Q: What is the target, and how does the starting design sit on it?

A: The target is the alkaline shock family protein YloU from Actinomycetes, possibly just one domain.

Target sequence: MTSAATELAGVTARPEATELPGATTIDERVVRRIAARAATEVAGVEPDVRVRAEVVGTGATLHVRLPVRYPSPVARVTDACRAHLIARTEALTGLTVPRVDIEVSAMVPEPPERRVR

Starting antibody Fv: VH: QVQLKQSGPGLVQPSQSLSITCTVSGFSLTDYNMHWVRQSPGKGLEWLGVILDFGYALYNTPFTSRLSINKDNSKSQVFFKMNSLQSNDTAIYYCAREVKGPGVYFDYWGQGTLVTVSA VL: DILLTQSPVILSVSPGERVSFSCRASQSIGSSLHWYQQRTNGSPRLLIKYANQLVSGIPSRFSGSGSGTDFTLSINSVESEDIADYYCQQDYRAPLTFGAGTKLELK

The two are predicted to dock like this:
């Protein structure tokens, strides 16, 4: 979907020059920061999340390096993260997020706590 | 105690600019996104835009060319500026705090600022 | 943009009656639908989040249901303090949109 006013997704991050071949309407760095913050909101995700975003037209693809807390169920954490990143990014930017590629970058042990009996 | 207090009502002439300050207390602007919503007889509740906790603003498309949202974290203030007002911009303007967590909905609202654009 | 259509425009009830408010979305939005109350001269007040989750501090006579396109807010026994306008709001995708509201009034 293309609009005549350089806006394609219902919102814009900042006014930019007229779109040119290869240009984006929403700054990929903003999408990256939204997604990275959103990933830390998911139970079982550790703080050092790295995200790369590719914005083409009204769509965004996210590539995520996700540190996961051991022994959290990896599949459940990554499924929850994917769903949350899609929902959060679309809710704030209006972009469609058809693809989120997640790489588990680490399994981080829960910090030792005093054992309770 | 969370509070959002907005600067007072305004009478604005056509083509002039509107400025509203939302002063917050009970939380840090570095932790919460802040939104602006207006309410008019013609269009009801209408989302205008957001300033994200890290300082970037996103705008609803019809307002992109004439709306600017900024903030000063140290003063706990969010600034709303809209240019080129016309009579159909007469509305109550609200600042609203987005919840923490996954959704984009608002747990606290300012008291509203009535803005009247003279015919 | 996602359109939210609320019906009816006005609900007239007697105290103690059960009442339901309808919000219909122009496309499926899952459970990304929230309800607000606005009393005369007041700001919106969040009641229900995610279609059916009662917000802390809201009386239990309020409930919500629905998913996809059809959503309902209910008050199981209306009290005089419930006289207000009620709005639905979606956060499925920006721009965020609101319904036009339903006014609850006493007969």
């Amino acid at each position: 979907m293309t609009s005549a006013a350089t806006e394609l997704a219902g919102v814009t991050a900042r006014p930019e020059a007229t779109e040119l071949p290869g240009a984006t309407t929403i700054d990929e760095r903003v999408v990256r920061r939204i997604a990275a913050r959103a990933a830390t909101e998911v139970a079982g995700v550790e703080p050092d999340v790295r995200v790369r975003a590719e914005v083409v037209g009204t769509g965004a693809t996210l590539h995520v390096r996700l540190p996961v807390r051991y022994p959290s169920p990896v599949a459940r954490v990554t499924d929850a993260c994917r769903a949350h990143l899609i929902a959060r990014t679309e809710a704030l930017t209006g972009l469609t997020v058809p693809r989120v590629d997640i790489e588990v970058s680490a399994m981080v042990p829960e910090p030792p706590e005093r054992r309770v009996r | 105690q969370v509070q959002l207090k907005q600067s007072g009502p305004g009478l604005v002439q056509p083509s002039q600019s509107l400025s509203i300050t939302c002063t917050v207390s009970g939380f840090s602007l570095t932790d919460y996104n802040m939104h602006w919503v207006r309410q008019s007889p013609g269009k009801g509740l209408e989302w205008l835009g957001v300033i994200l906790d890290f300082g970037y603003a996103l705008y609803n498309t019809p307002f992109t060319s004439r709306l600017s949202i900024n903030k000063d974290n140290s003063k706990s203030q969010v600034f709303f500026k809209m240019n080129s007002l016309q009579s159909n911009d007469t509305a109550i303007y609200y600042c609203a705090r987005e919840v923490k967590g996954p959704g984009v909905y608002f747990d606290y609202w300012g008291q509203g600022t009535l803005v009247t654009v003279s015919a | 943009d996602i359109l939210l259509t609320q019906s009816p425009v006005i609900l007239s009830v007697s105290p103690g009656e059960r009442v339901s408010f309808s919000c219909r979305a122009s496309q499926s939005i899952g459970s990304s639908l929230h309800w607000y109350q606005q009393r005369t001269n007041g700001s919106p007040r969040l009641l229900i989040k995610y279609a059916n989750q009662l917000v802390s501090g809201i009386p239990s006579r309020f409930s919500g249901s629905g998913s996809g396109t059809d959503f309902t807010l209910s008050i199981n026994s209306v009290e005089s303090e419930d006289i207000a306008d009620y709005y639905c709001q979606q956060d499925y995708r920006a721009p965020l949109t609101f319904g036009a509201g339903t006014k609850l009034e006493l007969k």

H: and L: mark the antibody's heavy and light chains, each numbered sequentially; unprefixed residues are the target's. CDR-H2 lies against the helix bearing Val30, Arg33, Ile34 and Arg37, while CDR-H3 and CDR-L3 meet the stretch from His84 to Gly94. Further contacts reach Glu7 and Gly10 through Ala13. All structures and outcomes here are predictions, not measurements.

Q: The first step is H:F54S + L:R93S. H:Phe54 rests on Arg33 and Ile34; L:Arg93 forms a salt bridge with Glu90 and touches Gly94. Where does the variant land relative to the start?

A: Far below it, with no reliable predicted pose. Serine is probably too short to replace these contacts, though either substitution could be responsible.

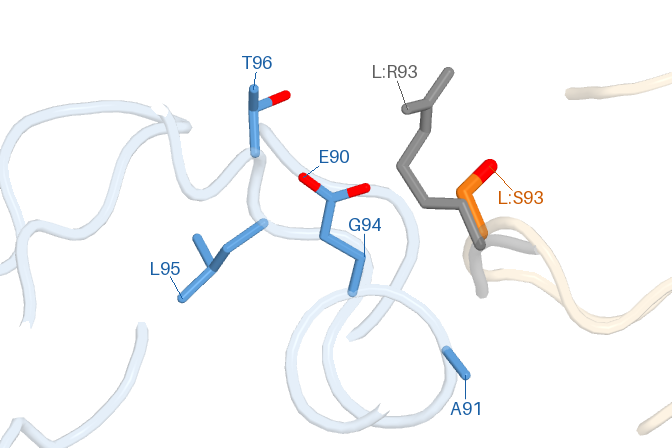
L:R93S near Glu90 and Gly94, overlaid on the earlier pose, with the old side chain gray, the new one orange and target residues blue. Each close-up shows one of several predicted models, with close polar atoms joined by dashes; the text counts only contacts that most of the models share.

Q: H:Leu52 touches Ile34 and Leu92, and H:Tyr56 touches Val30. Suppose I say H:L52Y + H:Y56H would impair recognition. True?

A: True, predicted recognition suffers greatly, and no trustworthy arrangement emerges. Tyrosine may crowd the hydrophobic spot that leucine fills, but histidine's part cannot be separated out.

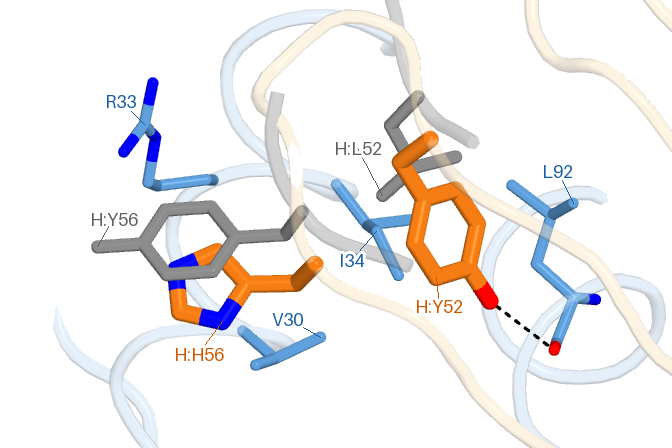
H:L52Y + H:Y56H with Val30, Arg33, Ile34 and Leu92.

Q: H:L52Y + H:F54Y replaces the leucine against Ile34 and Leu92 and the phenylalanine against Arg33 and Ile34. Describe the predicted binding.

A: It is predicted to be much weaker than the start's, again without a dependable pose. Both variants with H:Tyr52 fare badly, which casts suspicion on its bulk without isolating it.

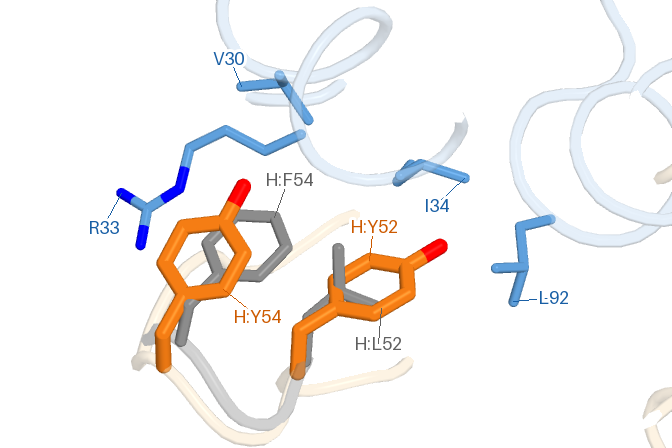
H:L52Y + H:F54Y overlaid on the earlier pose, beside Arg33, Ile34 and Leu92.

Q: Next is H:Y56D + L:A94G. H:Tyr56 lies on Val30; L:Ala94 touches Val11 and Leu92 and makes backbone hydrogen bonds with Glu90 and Ala91. Where does this land?

A: Above the start in the predictions, so both substitutions carry forward. H:Asp56 still touches Val30 and adds salt bridges to Arg29 and Arg33. L:Gly94 gives up the packing but keeps the backbone bonds. A carboxylate plausibly suits this arginine-rich helix, although neither substitution can take the credit alone.

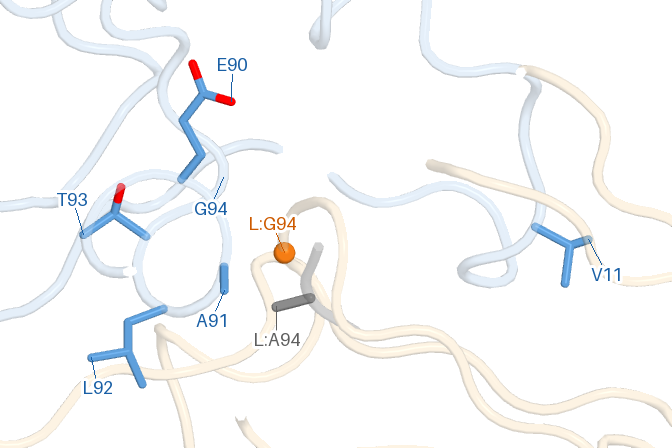
L:A94G with Val11 and Glu90 through Gly94.

Q: L:Val55, in CDR-L2, has no consistent target contact. Would L:V55E impair recognition?

A: No, predicted recognition stays about level with the best design so far. The glutamate finds no lasting partner either, presumably being too distant, and is not kept.

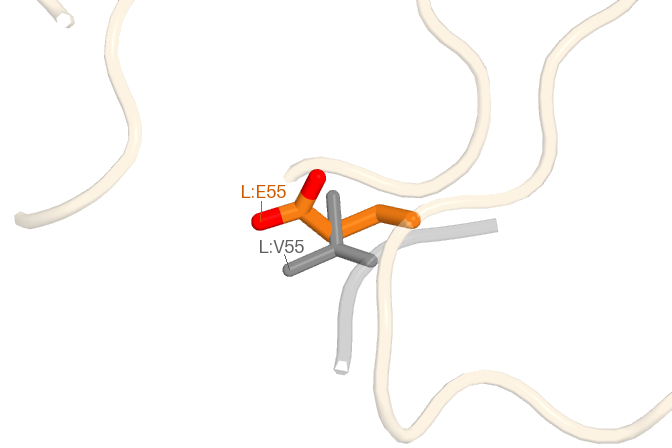
L:V55E, with no target residue near enough to draw.

Q: H:D56Y + L:G94F changes the aspartate that pairs with Arg29 and Arg33 and the glycine bonded to Glu90 and Ala91. How is this variant expected to bind?

A: Much more weakly than the best design so far, with no credible modelled pose. Tyrosine forfeits the salt bridges, but the start accommodates it, so suspicion falls more on phenylalanine intruding where two backbones meet.

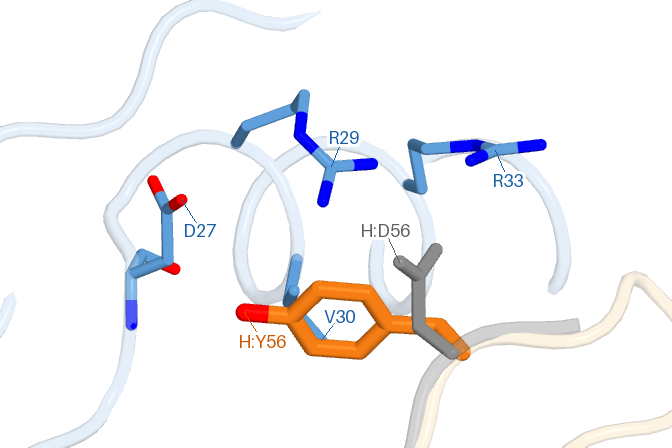
H:D56Y overlaid on the earlier pose, near Asp27, Arg29, Val30 and Arg33.

Q: H:F54D replaces the ring lying on Arg33 and Ile34. Where does it land against the best design so far?

A: Below it in the predictions. H:Asp54 forms a salt bridge with Arg33 but loses the packing. Even beside an arginine, covering nonpolar surface seems more valuable here than another charge pair.

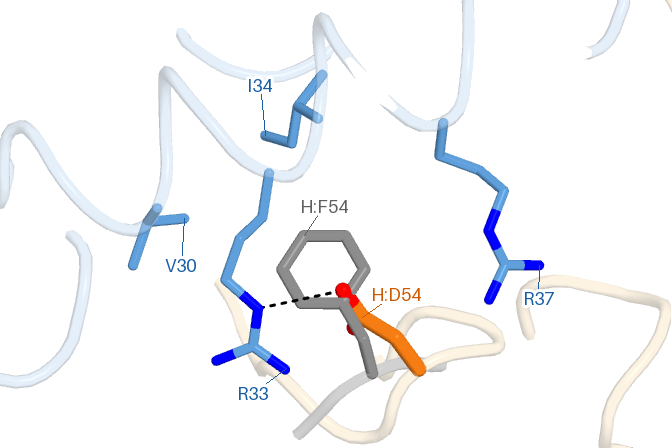
H:F54D with Val30, Arg33, Ile34 and Arg37.

Q: H:Asp53 forms a salt bridge with Arg37, and L:Asp91 grazes Ala91. Is it true that H:D53N + L:D91N would impair recognition?

A: Yes, predicted recognition declines. H:Asn53 only brushes Arg37, while L:Asn91 remains marginal at Ala91. The lost salt bridge is the likeliest cause, though both charges disappear together.

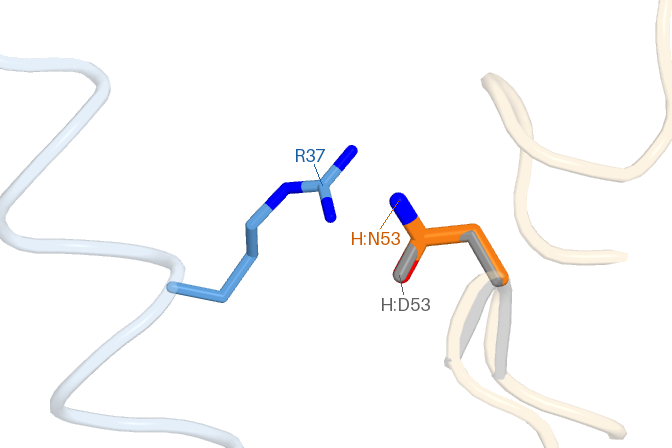
H:D53N beside Arg37, with the old binder overlaid on the new pose.

Q: In the best design so far, L:Arg93 lies against Glu90 and Gly94, without its starting salt bridge. Describe binding with L:R93Q.

A: Predicted binding is about the same, so arginine stays. Glutamine touches Gly94 and hydrogen bonds to its backbone, suggesting that a long polar side chain suffices without positive charge.

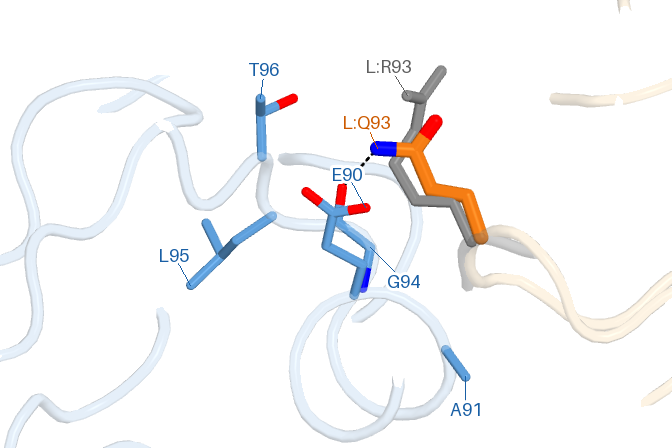
L:R93Q near Glu90, Gly94, Leu95 and Thr96.

Q: H:Val104 sits on Leu92, and L:Asp91 skims Ala91. Where does H:V104D + L:D91S land?

A: Below the best design so far, by prediction. H:Asp104 pairs with Arg88 and touches Ala91 and Leu92, L:Ser91 hardly reaches Ala91, and L:Arg93 regains its Glu90 salt bridge. These gains do not explain the decline. Burying a carboxylate against nonpolar residues may be costly, or L:Asp91 may matter indirectly.

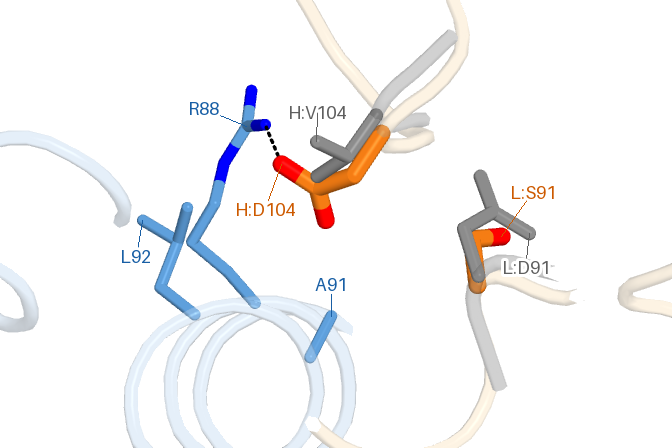
H:V104D + L:D91S with Arg88, Ala91 and Leu92.

Q: L:Tyr92 lightly touches Glu90 and Ala91, the residues whose backbone L:Gly94 bonds to. My claim is that L:Y92W + L:G94D would impair recognition. True?

A: True, and severely: the prediction yields no convincing pose. Aspartate may sit badly among backbone carbonyls near Glu90, and tryptophan may add crowding; this step cannot distinguish the two.

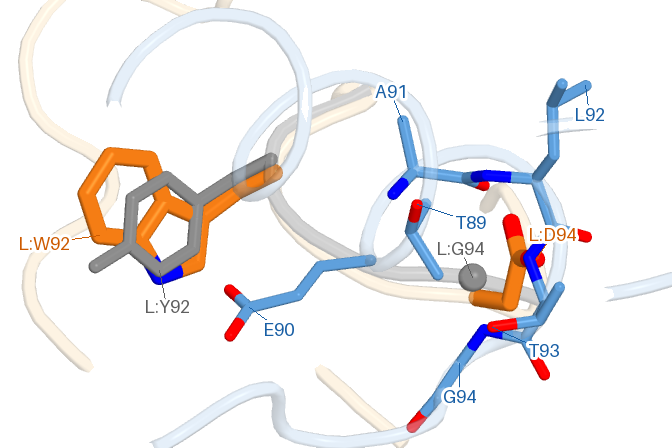
L:Y92W + L:G94D overlaid on the earlier pose, along Thr89 through Gly94.

Q: H:V104I lengthens the side chain resting on Leu92. Describe the expected binding.

A: It roughly matches the predicted binding of the best design so far, so valine stays. Isoleucine touches both Ala91 and Leu92, and the pose shifts. This nonpolar patch apparently tolerates the extra carbon without rewarding it.

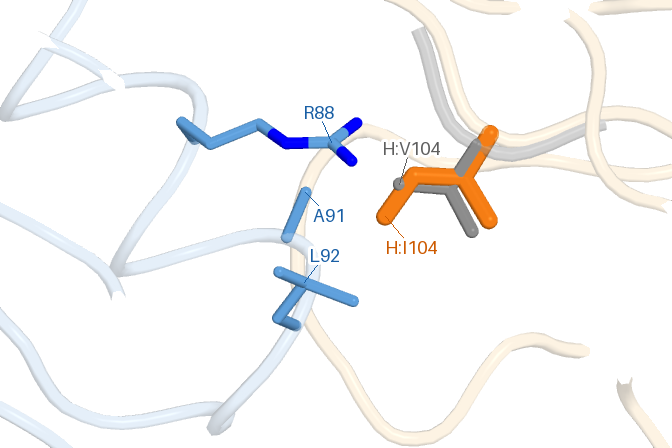
H:V104I with Arg88, Ala91 and Leu92.

Q: H:Glu98 forms a salt bridge with Arg88. Where does H:E98Q land?

A: Above the best design so far in the predictions, and it carries forward. H:Gln98 only grazes Arg88 and Leu92. H:Leu52 also loses contact with Leu92, and H:Gly103 loses its backbone hydrogen bond to Arg88. The contacts do not account for the improvement; perhaps a neutral amide is easier to bury here.

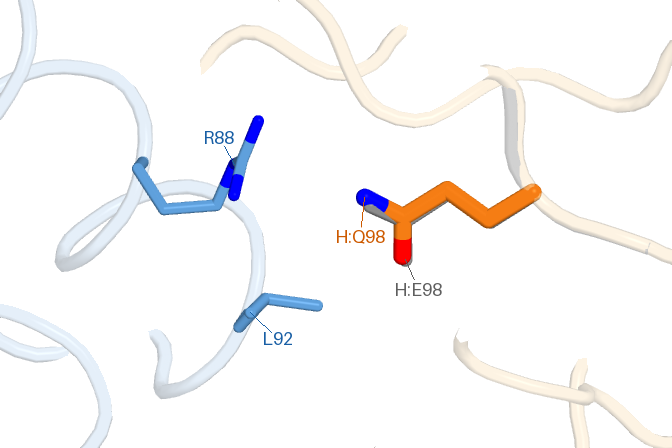
H:E98Q near Arg88 and Leu92, with the old binder overlaid on the new pose.

Q: H:Gly101 now hydrogen bonds to Arg88 through its backbone, and L:Leu96 just reaches Ala91. Would H:G101D + L:L96Y impair recognition?

A: Yes, predicted recognition drops sharply, leaving no reliable pose. Aspartate could distort a turn that needs glycine, or tyrosine could crowd Ala91.

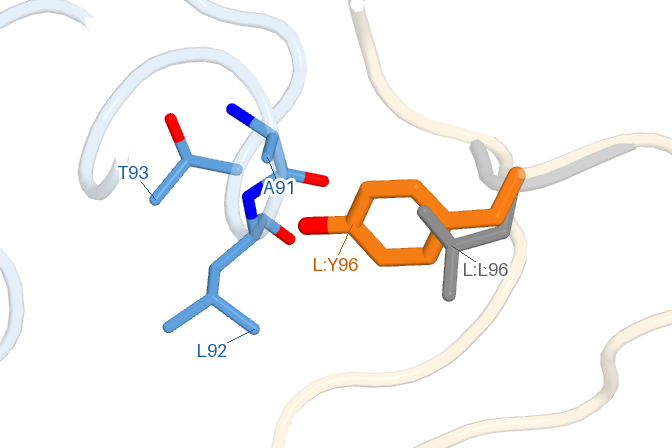
L:L96Y overlaid on the earlier pose, near Ala91, Leu92 and Thr93.

Q: L:G94D alone changes the glycine whose backbone bonds to Glu90 and Ala91. How is it expected to bind?

A: Far more weakly than the best design so far, with no dependable modelled pose. This substitution is therefore damaging by itself. Since glycine and alanine fit, while variants with aspartate or phenylalanine do not, the space is probably very tight.

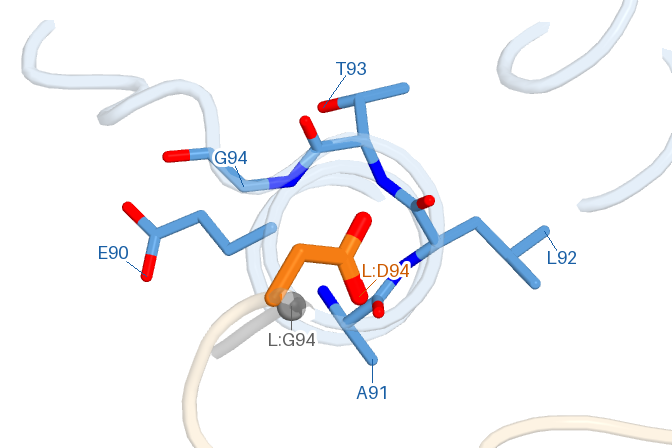
L:G94D overlaid on the earlier pose, beside Glu90 through Gly94.

Q: Which design is best overall?

A: The one carrying H:Y56D + H:E98Q + L:A94G, which is predicted to be far better than the start and has a confidently modelled interface.

Final sequences: VH: QVQLKQSGPGLVQPSQSLSITCTVSGFSLTDYNMHWVRQSPGKGLEWLGVILDFGDALYNTPFTSRLSINKDNSKSQVFFKMNSLQSNDTAIYYCARQVKGPGVYFDYWGQGTLVTVSA VL: DILLTQSPVILSVSPGERVSFSCRASQSIGSSLHWYQQRTNGSPRLLIKYANQLVSGIPSRFSGSGSGTDFTLSINSVESEDIADYYCQQDYRGPLTFGAGTKLELK

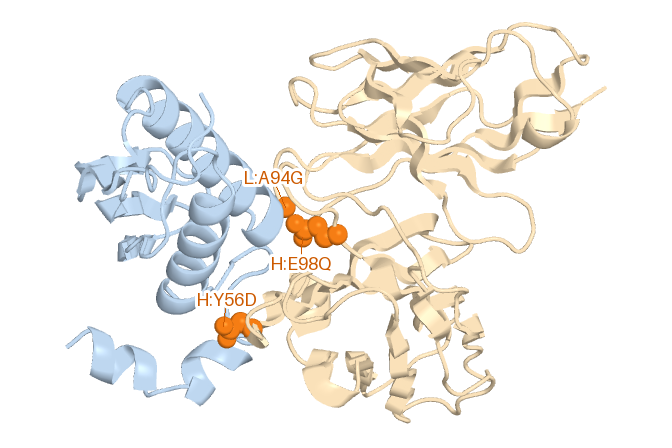
The whole final complex, with the target pale blue, the binder pale orange and side chains that differ from the start as orange spheres.

Q: What does this target want from a binder?

A: Along the arginine-rich helix, the predictions favor acidic and hydrophobic residues side by side: H:Asp53 facing Arg37, H:Asp56 facing Arg29 and Arg33, and H:Leu52 and H:Phe54 covering Ile34. Around Ala91 and Leu92 they favor aliphatic packing, from H:Leu58 and from valine or isoleucine at H:104. Near Arg88 they prefer neutral H:Gln98, with H:Gly101 supplying a backbone hydrogen bond. L:94 should stay tiny so its backbone can meet Glu90 and Ala91, while L:93 accepts arginine or glutamine.

They argue against aspartate at H:54 or L:94. Less certainly, because these changes come only in pairs, they disfavor large rings at H:52, L:94 or L:96, aspartate at H:101 or H:104, and removing the charge at H:53. An added salt bridge is not enough to improve a design: the predictions seem to favor charge pairs that leave the nonpolar packing and close backbone contacts intact.